The surface this binder covers is mostly a face of β-strands, with nonpolar side chains at its middle and charged ones around the rim. It belongs to a cation efflux protein cytoplasmic domain-containing protein from an unclassified Salinibacterium.

Target sequence: MSTNGGDTASSVSKAESDAIRDAINAHPRVQSLVDLRVVRLASDELLVGASIAFPAQDRLAEIAETIEELKAAIREVAPTASGIYLEPDVYRRPDEANPPTDVYFIRGVD

Starting binder, 77 residues: DDEIYKIYRRLKELLNEEPTEDALIVFRFAFNYLIDLLEAALEEGDEDPDEIRKMIKEAYRLRRKADRMLERIRARN

Predicted complex (target, then binder):
Amino acid sequence: MSTNGGDTASSVSKAESDAIRDAINAHPRVQSLVDLRVVRLASDELLVGASIAFPAQDRLAEIAETIEELKAAIREVAPTASGIYLEPDVYRRPDEANPPTDVYFIRGVD
Amino acid sequence: DDEIYKIYRRLKELLNEEPTEDALIVFRFAFNYLIDLLEAALEEGDEDPDEIRKMIKEAYRLRRKADRMLERIRARN
């Protein structure tokens, strides 16, 4: 049955998410990709959010440089990515009530 | 600088456009990224620190708003 899915226009294809994942993992300073989330907006733009582990010895300036290189690499493979938000995994927010294992405990904590 | 202000405005716009569950999940990354940029600007010390702290406080407020919106969507299902 070849019909359009209900949310196909608002969905991110496997090819798009795989290309972004591969671009991140290809960088020699990326130790691991911890979490990757991609969403398509109504405007057809993509937003990219990721949590990335960098080597423990990297200084903040080196991490910032790697992040800029990653944003450029992501734009190359996903030209419609208008927002690219990459956070270092070694860096945790002090105000989180519990370590995240998933998004289970967001309600009521703020 | 320019990137901080751009992200700030864009996220405020998107929050007002009834974002999907998937969008709200990505907004948390965006607010965390924005807070990281603001904290770096505060450490450099060349900007008005009171203005930076105000922006950090507002970014946390908006992140909490996005989290509550996500909670409401999930509670309906």

The binder's first helix sets I7 on target Y85, R10 against target E45 and L14 on target L41. Its second helix lays V26, F29, A30 and Y33 across the strands. Every structure and every effect on binding here comes from computation, not experiment. Each variant is made from the best design so far, the parent, and compared with it.

Suppose a colleague thinks L14F weakens predicted binding: do you agree? The prediction does, and by a wide margin. Phenylalanine rests on target L41 just as leucine did, while binder D22 loses touch with target V39. The ring may be too bulky here, though the contacts hardly explain so large a drop.

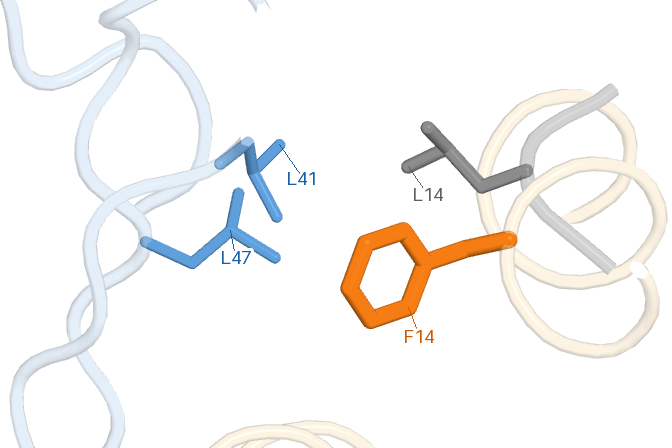
L14F near target L41 and L47, with the old side chain gray, the new one orange and target residues blue. Dashes in these pictures mark polar contacts in a single prediction; only those that persist from model to model count as bonds in the text.

Is the D22Q, F29E, N32I variant a predicted improvement? No, it is a long step backward, with no reliable pose. In the parent, D22 touches target V39, N32 hydrogen-bonds to target E87, and F29 covers target G49, A50 and S51 between D35 and E87. A glutamate between those acids would plausibly be repelled, but the substitutions cannot be judged separately.

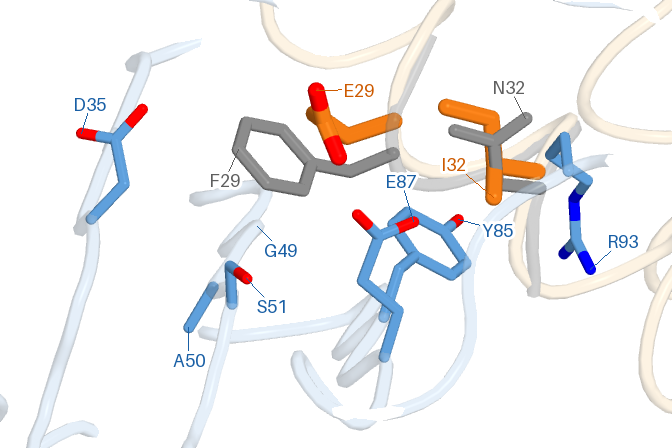
F29E and N32I laid onto the earlier pose, near target D35, G49, S51 and E87.

Would you expect Y33V to loosen the modelled hold? It tightens it, and this variant becomes the parent. Valine gives up tyrosine's hydrogen bond to target K71 but still packs on target Y85. The binder shifts, bringing R10 onto target L41 and L47 and moving L14 from L41 to L47. Perhaps the smaller side chain lets the helices settle better.

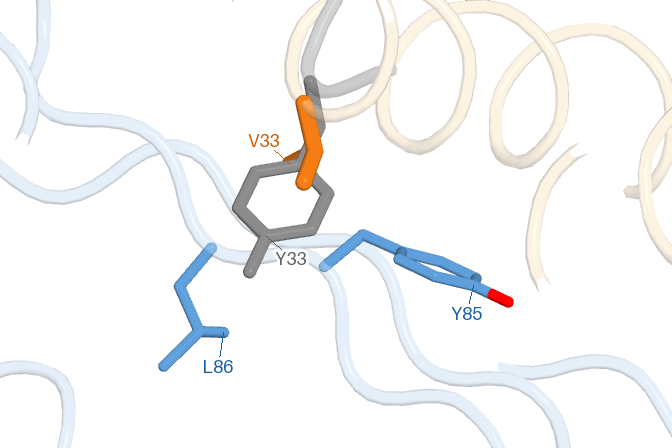
Y33V near target Y85 and L86, with the old binder laid onto the new pose.

Is E18Y worse in predicted binding? Yes, it is worse. This loop position had no steady contact, and tyrosine now reaches target L41 and hydrogen-bonds to the backbone of target A42. But the pose moves, and binder R10 loses target L41, L47 and S82. The new contacts apparently cost more than they bring.

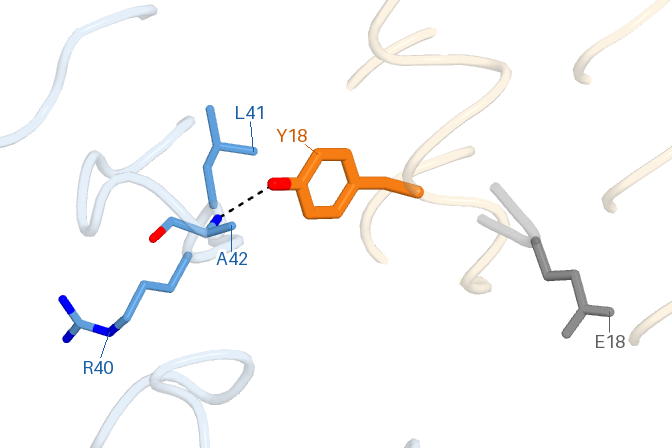
E18Y near target R40, L41 and A42, with the old binder laid onto the new pose.

Would a colleague be right to expect poorer binding from F29S, N32E and L37W? Yes, the prediction is far poorer, and the binder cannot be placed with confidence. Binder L37 had no steady contact. Serine removes the ring over target G49, and glutamate puts a like charge where N32 bonded to target E87; either could do harm.

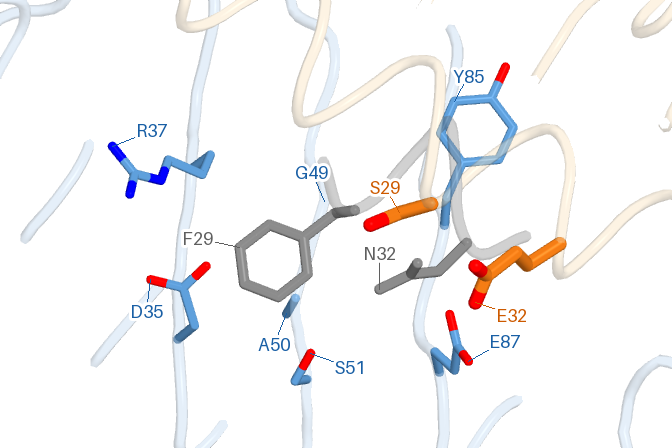
F29S and N32E near target D35, G49, S51 and E87.

Does L14Y improve on the parent? No, computed binding falls. Tyrosine touches target L41 as well as L47, but binder R10 comes off both, and binder D22 loses its salt bridge to target R37. As with phenylalanine, a ring here seems to disturb the fit elsewhere.

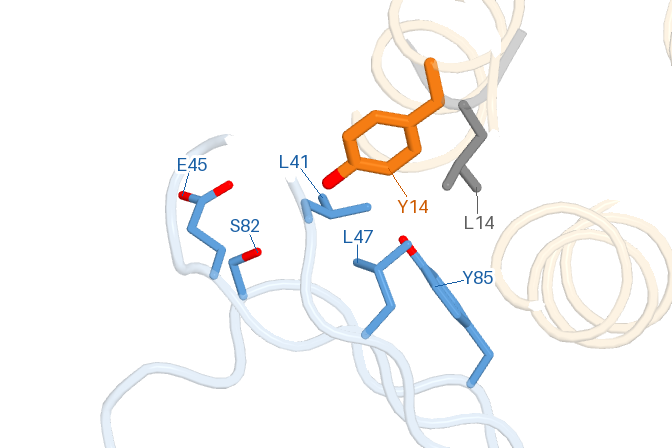
L14Y near target L41, E45 and L47, with the old binder laid onto the new pose.

Should R10W, L14W and L37Y together loosen the hold? In the model they loosen it greatly. Both tryptophans lie on target L41 and L47, W14 also reaches target V39, and Y37 finds no steady partner. Position 10 loses its salt bridge to target E45 and hydrogen bond to target S82, which extra nonpolar bulk may not repay.

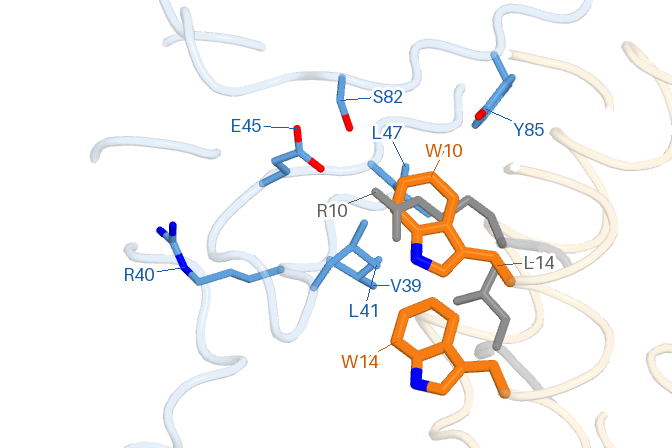
R10W and L14W near target V39, L41, E45 and L47, with the old binder laid onto the new pose.

Is D36A predicted to bind worse? No, it is about equivalent, and the parent stays. Aspartate lay against target F105, whereas alanine only grazes target R107 in a shifted pose. This edge contact seems to matter little.

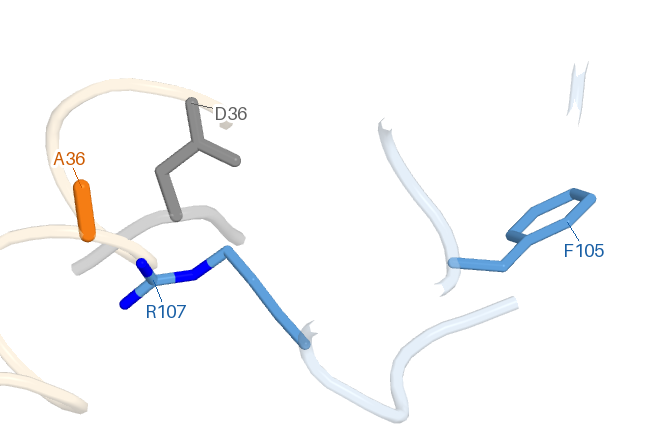
D36A near target F105 and R107.

If a colleague says I25Y, V26P and F29V will weaken binding, what is your opinion? The calculation backs the colleague: binding is far weaker, with no dependable pose. Binder I25 and V26 had packed on target R37, and V26 on target V39 too. Proline tends to disrupt a helix, and valine lacks the reach of F29, so there are several suspects.

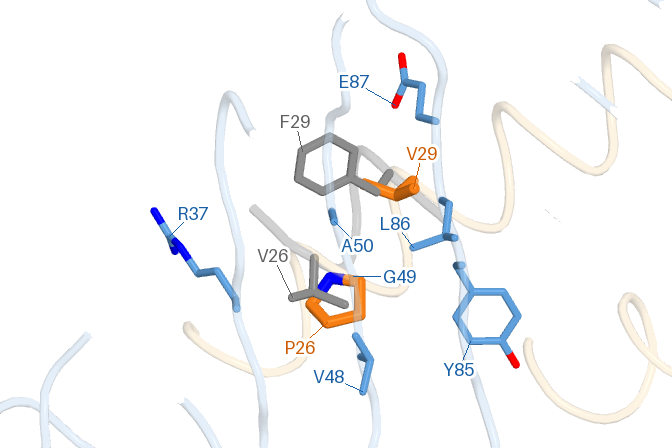
F29V and V26P near target R37, G49, A50 and E87.

Are R10Y, L14P and A40S a step forward? No, a large predicted step back. Y10 keeps only target L41 of arginine's partners, P14 loses target L47, and position 40 has no steady contact before or after. Proline may distort the first helix, so this says little about either accompanying substitution.

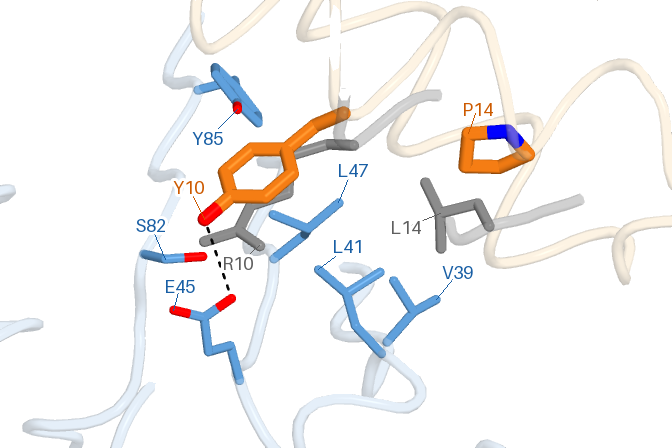
R10Y and L14P near target L41, E45, L47 and S82.

Would you expect R10V, D22W and F29Y to slacken the grip? Yes, the computed grip slackens. Y29 keeps phenylalanine's packing and adds a hydrogen bond to target D35. However, V10 retains only target L47, and W22 merely leans on target R37. Losing the salt bridges at both positions may outweigh the new bond.

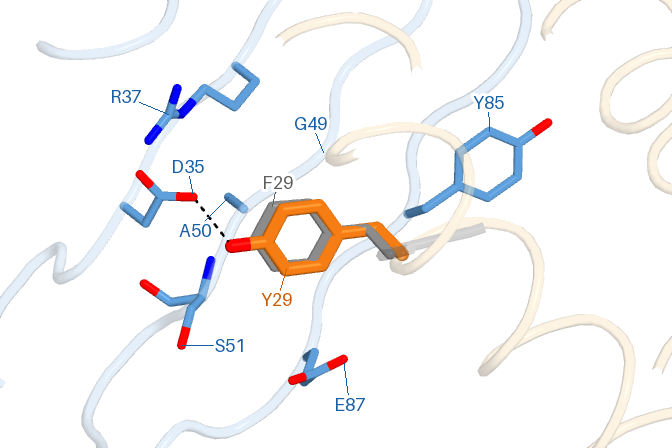
F29Y near target D35, G49, S51 and E87.

Is the D22H, F29N, A30I variant worse than the parent? Yes, far worse by prediction, and its pose is uncertain. It removes the acid paired with target R37, the ring over target G49 and the small side chain against target Y85. Isoleucine could crowd that last contact, but no single cause is isolated.

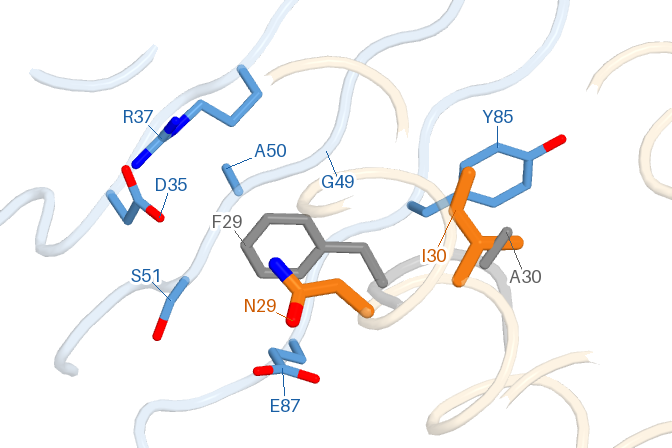
F29N and A30I laid onto the earlier pose, near target G49, Y85 and E87.

Our colleague expects F29L to bind more poorly: is that so? In the model, yes, much more poorly. Leucine still covers target G49 and A50 but misses S51 and E87, and binder R10 slips off target L41 and L47. Glycine and alanine leave a low, open patch that a flat ring probably fills better than a branched chain.

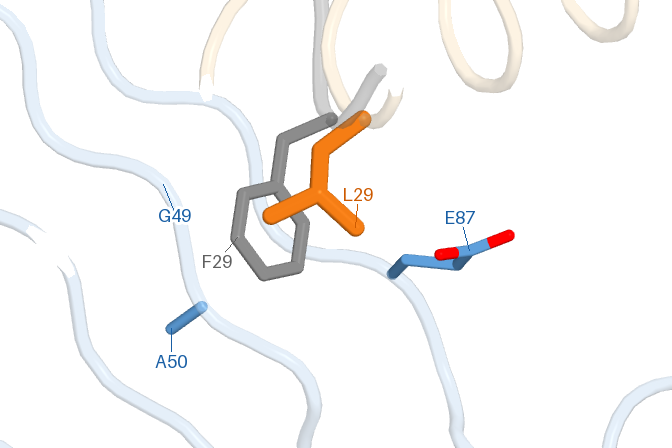
F29L near target G49, A50 and E87, with the old binder laid onto the new pose.

Is binder A41Y an improvement? No, predicted binding declines. Neither side chain steadily touches the target, yet the pose shifts, with binder R10 and L14 both leaving target L47. The effect looks indirect, and the contacts do not reveal its origin.

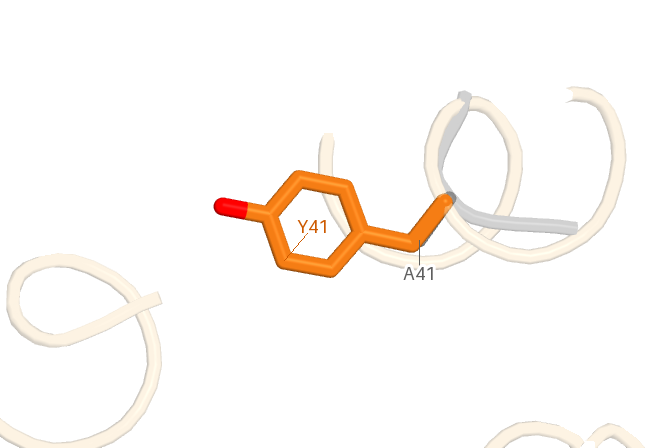
A41Y with the old binder laid onto the new pose and no target residue close enough to draw.

Will I7F, L14F and V26F loosen the hold? Yes, the predicted loss is large, and no convincing pose emerges. Binder I7 sat on target Y85, L14 on target L47, and V26 on target R37 and V39. Rings may overfill these contacts, although only L14F has been tried alone, on the starting design.

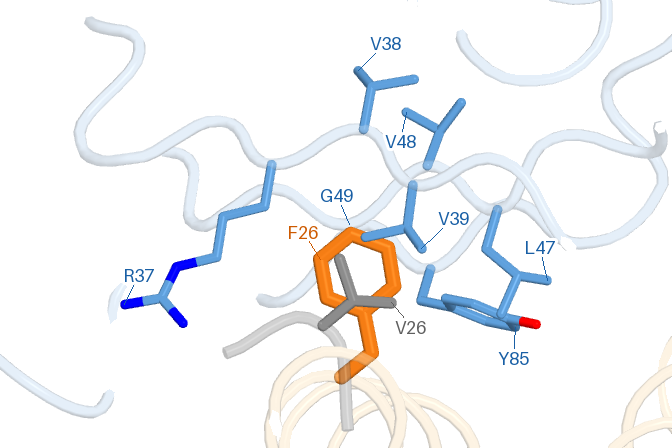
V26F near target R37, V39, L47 and Y85.

Is the K6R, R10Y, F29Y variant worse at binding? No, it is predicted to be better, and it becomes the parent. R6 hydrogen-bonds to the backbone of target S82, where lysine had no steady contact. Y10 packs on target L41 and L47 and hydrogen-bonds to target E45 and S82. Y29 keeps its ring over target G49 while bonding to target D35 and the S51 backbone. Tyrosine seems suited to nonpolar patches with polar rims, but both tyrosines also appeared in losing variants, so the credit belongs to the combination.

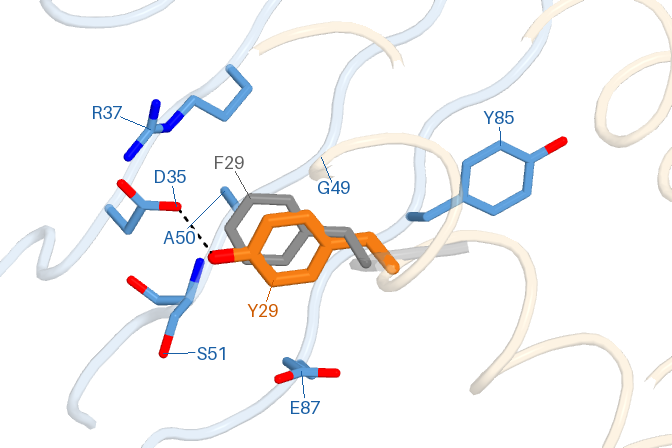
F29Y near target D35, G49, A50, S51 and E87.

And if our colleague expects weaker binding from V26A, Y29R and N32A? The computed binding is indeed far weaker. R29 forms salt bridges with target D35 and E87, but sits near the like charge of target R37. A26 only brushes target V39 and L47, A32 loses the bond to target E87, and binder Y10 loses target E45. The new salt bridges apparently cannot cover those costs.

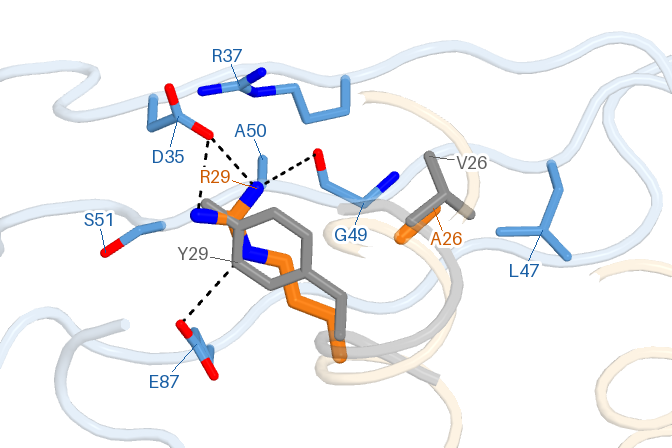
Y29R and V26A near target D35, R37, L47 and E87.

The best design therefore carries K6R, R10Y, F29Y and Y33V. Its modelled interface is confident, and its predicted binding is far better than the starting design's.

Final sequence: DDEIYRIYRYLKELLNEEPTEDALIVFRYAFNVLIDLLEAALEEGDEDPDEIRKMIKEAYRLRRKADRMLERIRARN

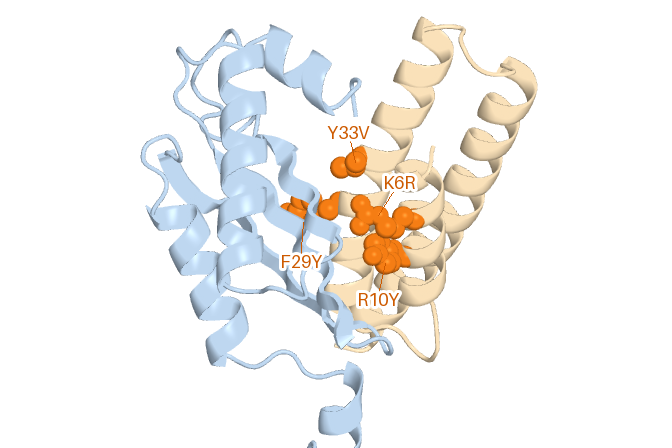
The final complex, with the target pale blue, the binder pale orange and side chains that differ from the start as orange spheres.

What, then, does this target want? The predictions favor an aromatic ring at binder position 29 over target G49, A50 and S51, and a side chain at 10 that both packs on target L41 and L47 and makes polar contacts with E45 and S82. Tyrosine fills both roles in the best design, alongside binder R6. Modest nonpolar side chains complete its core: binder I7, A30 and V33 on target Y85, L14 on target L47, and V26 on target V39 and L47. At the rim it keeps binder D22 paired with target R37 and N32 with target E87, though neither was tested alone. The predictions argue against nonaromatic residues at 29, rings at 14, proline within the helices, and added bulk that pulls position 10 away from its partners.